Nanobody Mutations Against Ribosomal Protein eL31

The target is the large ribosomal subunit protein eL31 from a Thermoproteota archaeon.

Target sequence: MSVVAKIVREFVFRIGTTVRVKYPRKKRAARTAKLIKERVKRHMKLDEAVKVIMHPELNALIWSRGAENPPRTIKVRAEYDEEEGLVKILPAH

Starting nanobody, the first template: QVQLVESGGGLVQAGDSLRLSCAASGLTSSIVVMGWFRQAPGREREFVASIVWSSGRTYGTDSVKGRFAISRDNAKNTMYLQMNSLKPEDTAVYYCAAMAYYSGDDLEDYWGQGTQVTVSS

A model of the two together, with the target as the first chain:
Amino acid sequence: MSVVAKIVREFVFRIGTTVRVKYPRKKRAARTAKLIKERVKRHMKLDEAVKVIMHPELNALIWSRGAENPPRTIKVRAEYDEEEGLVKILPAH
Amino acid sequence: QVQLVESGGGLVQAGDSLRLSCAASGLTSSIVVMGWFRQAPGREREFVASIVWSSGRTYGTDSVKGRFAISRDNAKNTMYLQMNSLKPEDTAVYYCAAMAYYSGDDLEDYWGQGTQVTVSS
């Protein structure tokens, strides 16, 4: 077991309008999750090979009111582990 | 991958109670959220209530707050909706839904066939 330095960033994504304008109603939650992953990788300038893991509680939050009504604003915490080549995205306060 | 069967609908009088059940089968370990939706004739399907499967945290729409209670029995993979003080405007087809992992970290929603609830005035 090693002590691993993680790069931690928090983001507030206001993506409710984008999702509702661009995608079918039934795909809104799925597209919200996809956009969060894409934006975290872009904002943290992560290599394309970095694995992105959505914490189960973040998925639960996105889908808690069904596929058609995801949160319009969502705050996340991204924890990038350079040694493992992965970033975990969790809900934040 | 997940199959859902609703039961408990029916015809009742205003003020009555009903309890809906939704039994899940198949790859039930992949379920993240389960919920109830309803659709009245001529209206869009609307969210009623949901429950996060692992934690038991619940969400509910304002119009049913205090009257409907969602719960779960993890051992039976069954979700319930206790509907009290029913009103004619609660008349709808009630759908059970589950959001579950399909492949890797991809999620999909699964739907039951619906159960009719009719509340006469």
């Amino acid at each position: 077991m090693s002590v691993v330095a993680k790069i931690v960033r928090e983001f507030v994504f206001r993506i409710g309008t984008t999702v509702r304008v661009k995608y079918p109603r039934k795909k809104r939650a799925a597209r919200t999750a996809k956009l969060i992953k894409e934006r975290v990788k872009r904002h943290m300038k992560l290599d394309e090979a970095v694995k992105v893991i959505m914490h189960p509680e973040l998925n639960a939050l996105i889908w808690s009111r069904g596929a058609e009504n995801p949160p319009r604003t969502i705050k996340v915490r991204a924890e990038y582990d350079e040694e493992e080549g992965l970033v975990k995205i969790l809900p934040a306060h | 991958q997940v199959q859902l069967v609703e039961s408990g609908g029916g015809l009742v009088q205003a003020g009555d109670s009903l309890r809906l059940s939704c039994a899940a089968s198949g790859l039930t370990s992949s379920i993240v959220v389960m919920g109830w939706f309803r659709q009245a004739p001529g209206r869009e399907r609307e969210f009623v209530a949901s429950i996060v499967w692992s934690s038991g945290r619940t969400y509910g729409t304002d119009s049913v707050k205090g009257r409907f209670a969602i719960s779960r029995d993890n051992a039976k993979n069954t979700m319930y909706l206790q509907m009290n003080s029913l009103k004619p405007e609660d008349t709808a087809v009630y759908y059970c839904a589950a959001m579950a992992y399909y492949s890797g970290d991809d999620l999909e929603d699964y739907w039951g066939q619906g159960t009719q609830v009719t509340v006469s005035s």

Structures and outcomes alike are computed, taken from a model's view of the interface and not from any measurement; residues are numbered sequentially along each chain.

Trial 1 makes the mutation L107H in CDR3, the third of the binder's variable loops. It is predicted to diminish binding by a large margin, so the template stays as it is. In the template, the binder's Leu107 rests against Asn59 and Trp63 on a helix of the target. With histidine, the model finds no placement it trusts, so the new contacts are unknown. A likely reason is that the more polar ring is a poorer partner for Trp63 than leucine's oily side chain.

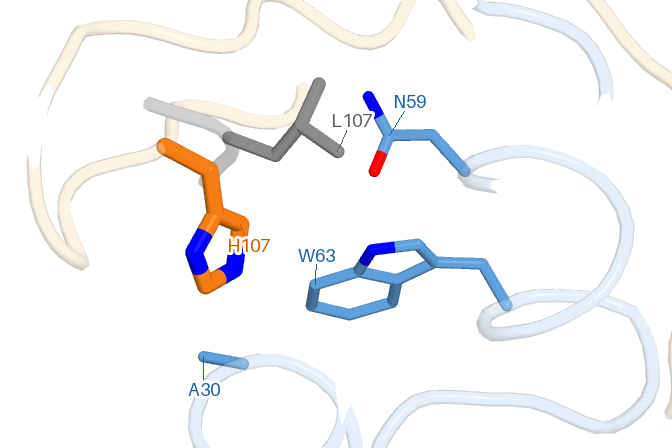
Close-up of L107H, with the old side chain in gray, the new one in orange and the target's Ala30, Asn59 and Trp63 in blue. Each close-up shows one of several predicted models, with close polar atoms joined by dashes; some don't hold up in repeat predictions, and the text doesn't count them.

Trial 2 turns to CDR2, the second variable loop, with the mutation S55H. Predicted binding is far weaker, and the template is kept. The binder's Ser55 makes only a light contact with the target's Glu57. The model cannot place the histidine variant reliably. The lost contact is too slight to account for so large a drop, but histidine is much bulkier than serine, and lack of room may be the problem.

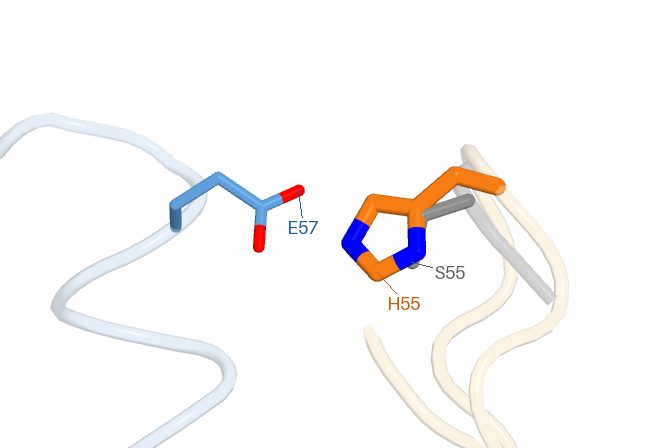
Close-up of S55H near the target's Glu57, with the variant laid onto the earlier design's pose.

Trial 3 tests V52T, also in CDR2. The modelled interaction gets weaker, plainly though not drastically, and the template does not change. Val52 of the binder sits against the target's Ala60, a small nonpolar residue. No dependable pose emerges for Thr52. Threonine is close to valine in size but carries a hydroxyl group, so the added polarity beside Ala60 probably counts against it.

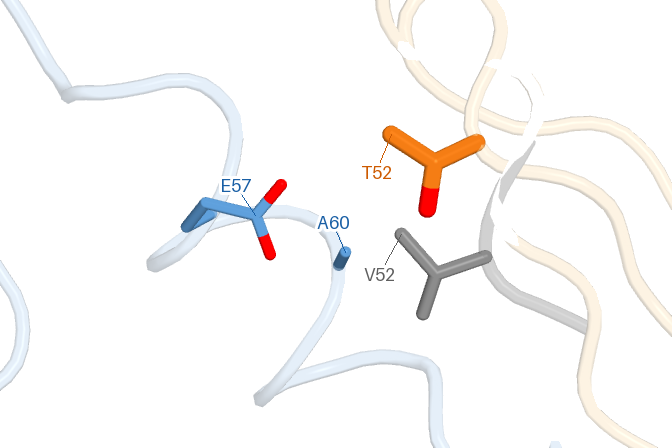
Close-up of V52T, with the target's Glu57 and Ala60.

Trial 4 returns to CDR3 with L107F. This mutation is predicted to diminish binding strongly, and the template stands. Leu107 again gives up its place against the target's Asn59 and Trp63, and the model is unsure where the phenylalanine variant sits. Phenylalanine is as oily as leucine, so polarity cannot be the fault here. Its larger, rigid ring may simply not fit the space that leucine fills.

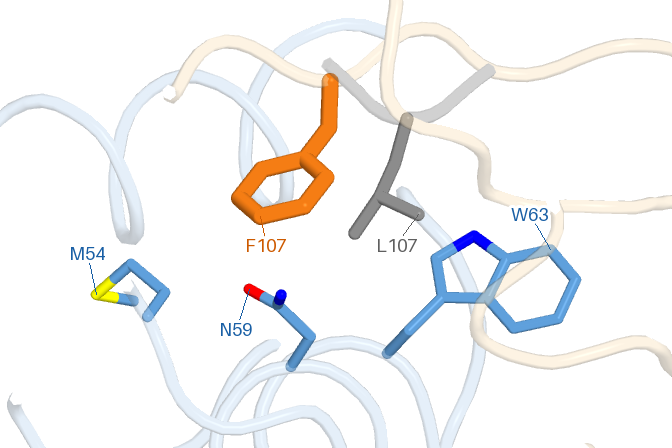
Close-up of L107F, with the target's Met54, Asn59 and Trp63.

Trial 5 is D105Y, in CDR3. Predicted binding is much weaker, and the template carries on unchanged. The binder's Asp105 forms a salt bridge with Lys37 on the target, a pairing of opposite charges. Tyrosine has no negative charge to offer the lysine, which probably explains much of the loss. The variant has no trustworthy pose, so whether the ring finds other contacts is unknown.

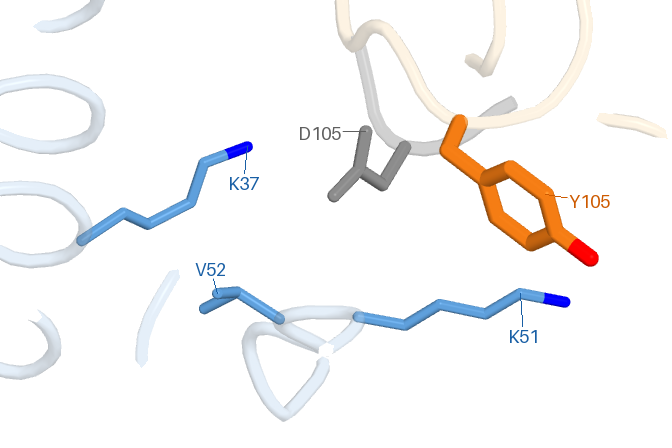
Close-up of D105Y, with the target's Lys37, Lys51 and Val52.

Trial 6 places valine in CDR2 with S55V. The modelled interaction gets weaker by a clear margin, and the template remains. Ser55 had only its faint contact with the target's Glu57, and the model commits to no position for Val55. Valine is bulkier than serine and cannot hydrogen-bond through its side chain; either property could hurt next to a charged glutamate.

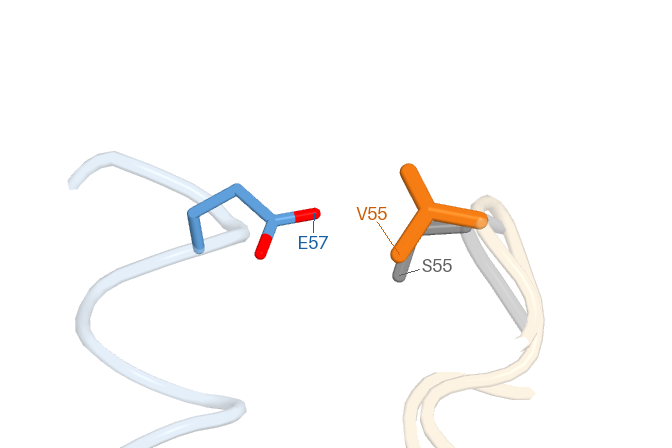
Close-up of S55V near the target's Glu57, with the variant laid onto the earlier design's pose.

Trial 7 makes the mutation D105L in CDR3. It is predicted to diminish binding greatly, so the template is retained. The salt bridge from the binder's Asp105 to the target's Lys37 cannot form with leucine, whose side chain is uncharged and nonpolar. As the variant's pose is uncertain, the missing charge is an inference, though one that fits tyrosine's result at this position too.

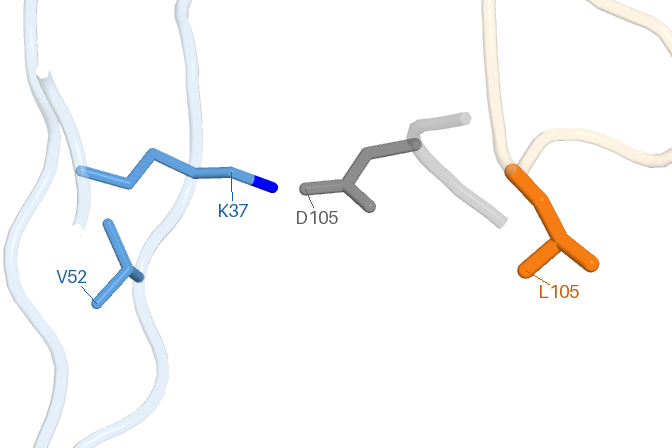
Close-up of D105L, with the target's Lys37 and Val52.

Trial 8 combines V33F, in CDR1, the first variable loop, with S55T in CDR2. Together they leave predicted binding far weaker, and the template is not replaced. Val33 of the binder lies against the target's Ala60, while Ser55 lightly meets Glu57. Neither new side chain can be placed with confidence. Both are larger than the ones they replace, so crowding is possible, but this pair alone cannot show which mutation does the harm.

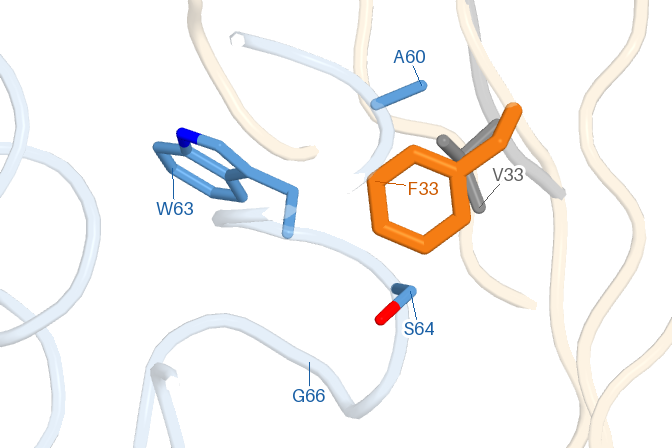
Close-up of V33F, laid onto the earlier design's pose, with the target's Ala60, Trp63, Ser64 and Gly66.

Trial 9 is R57M, in CDR2. Predicted binding is weaker, a plain loss, and the template holds. In the template, Arg57 of the binder makes a salt bridge with Glu57 of the target; the shared number is a coincidence. Methionine is long but uncharged, so it cannot replace that attraction, which is the likely cost. The model offers no firm pose for the variant.

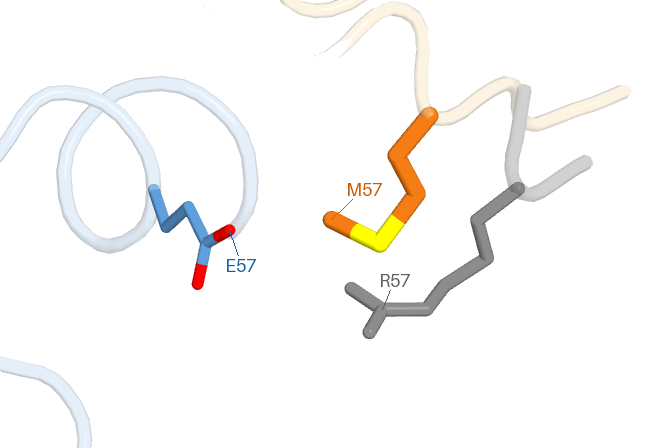
Close-up of R57M, with the target's Glu57.

Trial 10 makes S55T by itself. The modelled interaction gets much weaker, and the template stays. This shows that S55T is enough on its own to cause a large predicted loss, leaving the effect of V33F in trial 8 unresolved. Threonine keeps serine's hydroxyl and adds a methyl group, so the extra bulk near the target's Glu57 is the likelier problem, although the pose is too uncertain to confirm it.

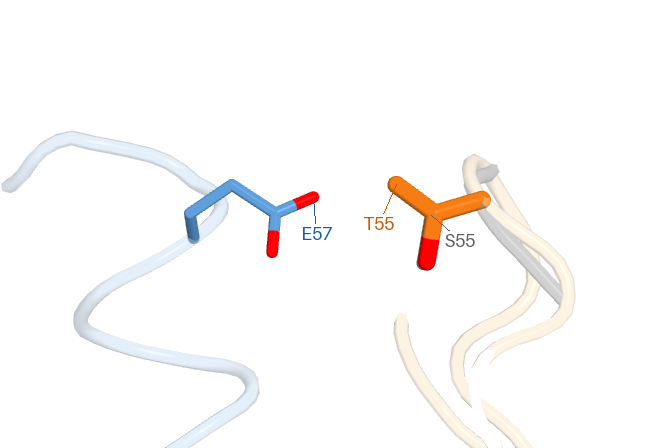
Close-up of S55T near the target's Glu57, with the variant laid onto the earlier design's pose.

Trial 11 pairs S54H in CDR2 with Y101S in CDR3. The pair is predicted to diminish binding by a wide margin, and the template is unchanged. Ser54 has no steady contact with the target beforehand, whereas the binder's Tyr101 hydrogen-bonds to the target's Asn59. Serine is much smaller than tyrosine and may not reach that partner. Still, the two mutations came together and the variant's pose is unclear, so the blame cannot be divided.

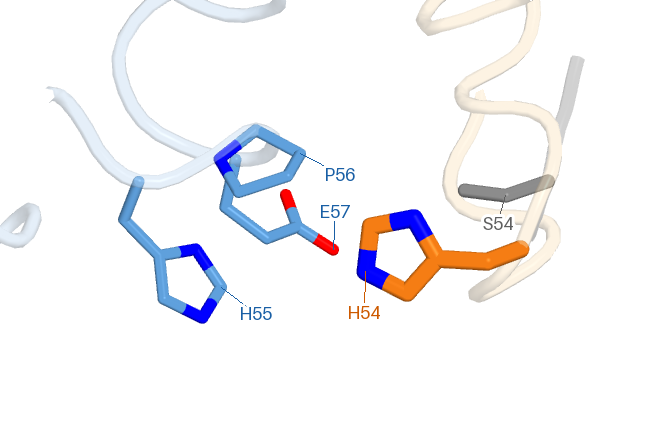
Close-up of S54H, with the target's His55, Pro56 and Glu57.

Trial 12 joins two CDR3 mutations, M99A and D109L. Together they are predicted to boost binding by a large margin, and the double mutant becomes the template. Met99 and Asp109 both rest on the target's Trp63 beforehand. Ala99 still does, while Leu109 only grazes Trp63, Gly66 and Ala67. The binder's Phe37 even loses its contact with Gly66. These contacts do not explain so large a gain, and nothing here separates one mutation's share from the other's.

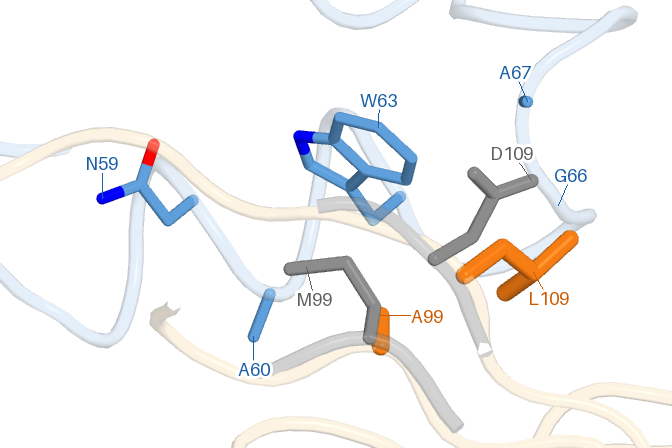
Close-up of M99A and D109L, with the target's Asn59, Ala60, Trp63, Gly66 and Ala67.

Trial 13 applies V52A in CDR2 to this new template. Predicted binding is stronger, a clear gain, and V52A is carried forward. The smaller Ala52 touches the target's Glu57 and Ala60 only lightly, where Val52 had rested firmly on Ala60. Elsewhere the binder's Val33 gains Trp63, Phe37 gains Arg65 and Phe47 gains Ser64, while Ser54 loses a hydrogen bond to Glu57. Perhaps the smaller, still nonpolar residue lets its neighbours settle closer.

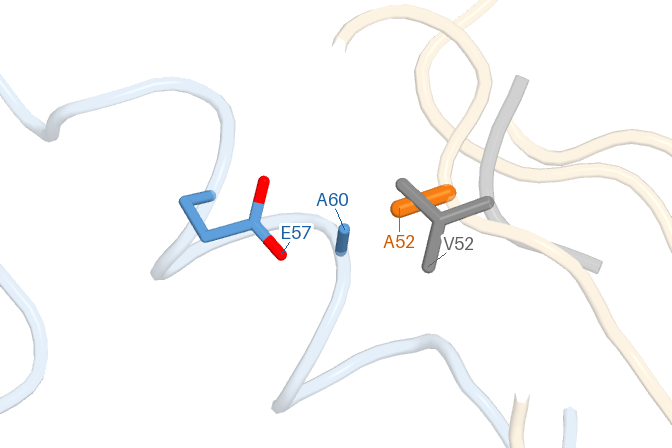
Close-up of V52A, with the target's Glu57 and Ala60.

Trial 14 is V32D, in CDR1. The modelled interaction gets far weaker, and the template is kept. Val32 of the binder lies against the target's Asn59 and Ala60. Aspartate brings a negative charge to a spot where a nonpolar side chain had been resting on alanine, probably a poor exchange. The model finds no convincing pose for it.

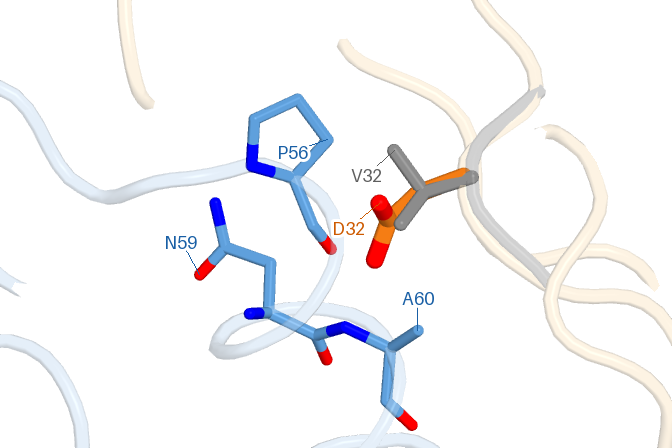
Close-up of V32D, laid onto the earlier design's pose, with the target's Pro56, Asn59 and Ala60.

Trial 15 repeats L107F, now on the improved template. Once more it is predicted to diminish binding strongly, and the template stays. Leu107 still holds its place on the target's Asn59 and Trp63, and the phenylalanine variant again lacks a reliable pose. The changes made at positions 52, 99 and 109 have not made phenylalanine acceptable, which is consistent with a poor fit for the larger ring.

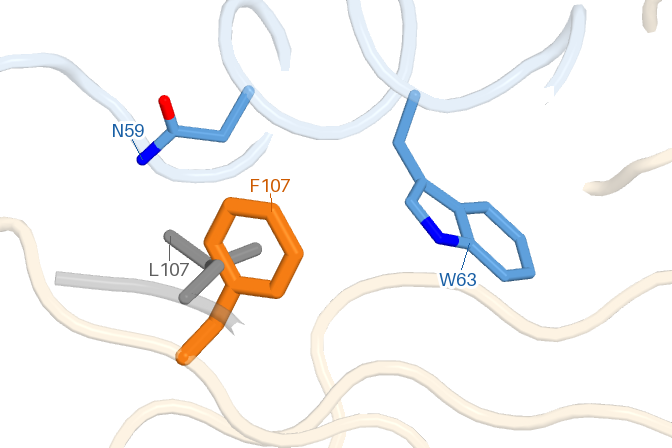
Close-up of L107F on the later template, with the target's Asn59 and Trp63.

Trial 16 makes the mutation D105E in CDR3. Predicted binding is about the same, so the template keeps Asp105. Glutamate is one carbon longer than aspartate but carries the same negative charge, and the salt bridge to the target's Lys37 survives. Keeping the charge probably matters more here than the exact length.

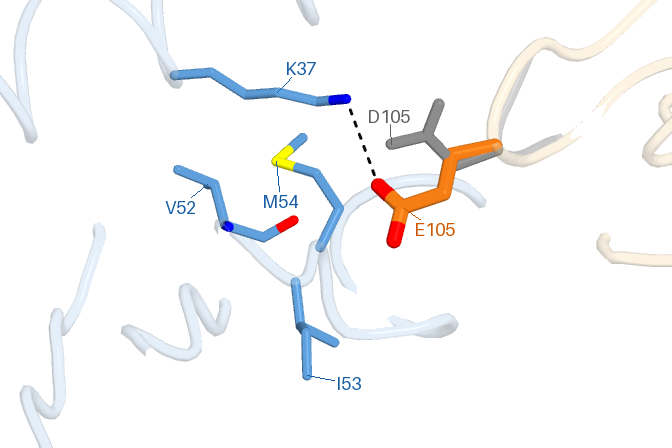
Close-up of D105E, with the target's Lys37, Val52, Ile53 and Met54.

Trial 17 is L109E, in CDR3. It is predicted to boost binding clearly, and Glu109 enters the template. Leu109 had leaned on the target's Trp63 and Gly66. The side chain of Glu109 instead hydrogen-bonds to the backbone of Ala67 and also packs against that residue, while the binder's Phe37 regains Gly66. The new hydrogen bond, which leucine cannot make, is a reasonable explanation.

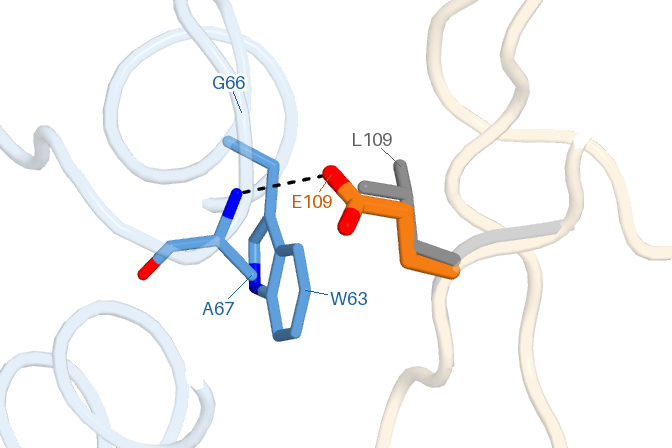
Close-up of L109E, with the target's Trp63, Gly66 and Ala67.

Trial 18 combines L107S and E109Y, both in CDR3. Predicted binding is far weaker, and the template is retained. Ser107 still touches the target's Trp63 but loses Asn59. Tyr109 lies on Trp63 and Gly66 but gives up the hydrogen bond to Ala67. Ser54 gains a hydrogen bond to Glu57, evidently too little to compensate. Lost oily surface at 107 and the lost hydrogen bond at 109 may both contribute, in unknown proportion.

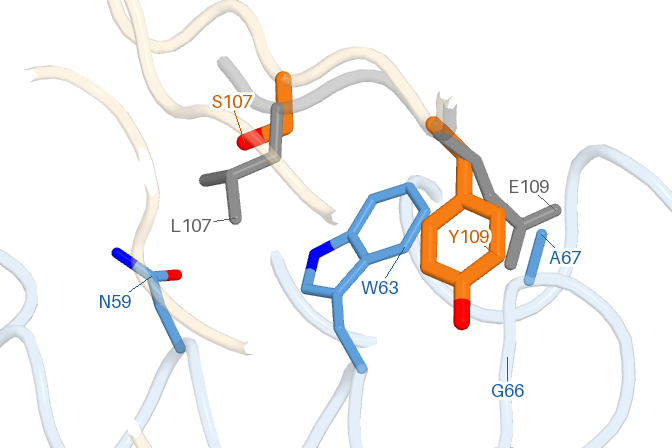
Close-up of L107S and E109Y, with the target's Asn59, Trp63, Gly66 and Ala67.

Trial 19 makes V32I in CDR1. The modelled interaction is essentially level with the template's, so Val32 stays. Isoleucine keeps the contacts with the target's Asn59 and Ala60 and adds one with Pro56. It is slightly larger and equally nonpolar, so the site seems to tolerate it, but the extra contact brings no predicted gain.

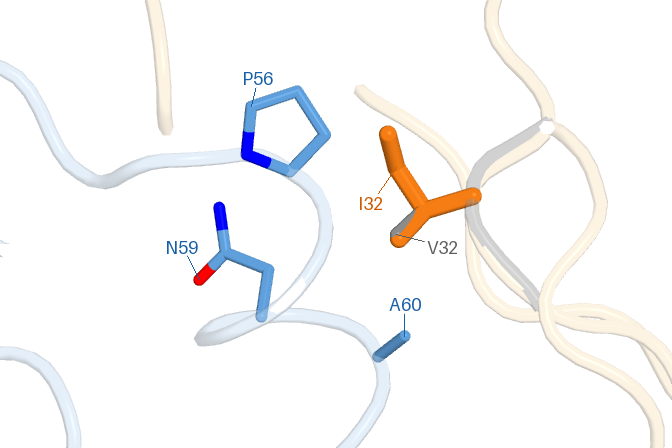
Close-up of V32I, with the target's Pro56, Asn59 and Ala60.

The overall best is the template from trial 17, which differs from the starting nanobody by V52A, M99A and D109E, and its predicted binding is far stronger.

Final sequence: QVQLVESGGGLVQAGDSLRLSCAASGLTSSIVVMGWFRQAPGREREFVASIAWSSGRTYGTDSVKGRFAISRDNAKNTMYLQMNSLKPEDTAVYYCAAAAYYSGDDLEEYWGQGTQVTVSS

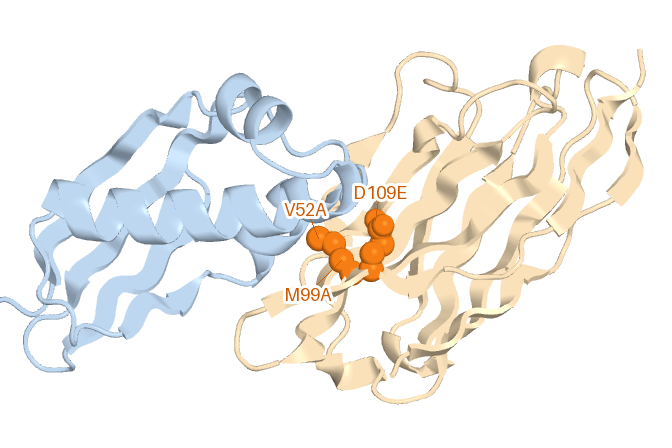
The whole final complex, with the target in pale blue, the binder in pale orange and the side chains that differ from the start as orange spheres.

What does this target want from a binder? The predictions favor a nonpolar surface over the helix bearing Asn59, Ala60 and Trp63, with polar or charged groups at chosen points around it. At binder position 107 they favor leucine: histidine and phenylalanine both lose heavily, and serine fails in company with E109Y. Position 32 suits valine or isoleucine, but not aspartate. Position 52 favors small, nonpolar alanine, while threonine does worse than valine. Position 105 needs a negative charge for the target's Lys37, and aspartate and glutamate serve about equally well. Position 109 favors glutamate over leucine, with its hydrogen bond to the backbone of Ala67. Position 55 favors small serine, since histidine, valine and threonine all weaken the prediction.

Some lessons stay open. Alanine at 99 belongs to the best design, but its gain was shared with D109L. Losing Arg57 hurt in the starting design, yet its salt bridge is not among the final design's confident contacts. Phenylalanine at 33, and the changes at 54 and 101, were never tested alone. The binder's Phe37, Phe47, Ser50 and Tyr59 also touch the target in the final model, but no mutation tested them. The predictions advise against bulk at 55, uncharged residues at 105, and either polar or larger aromatic replacements for Leu107.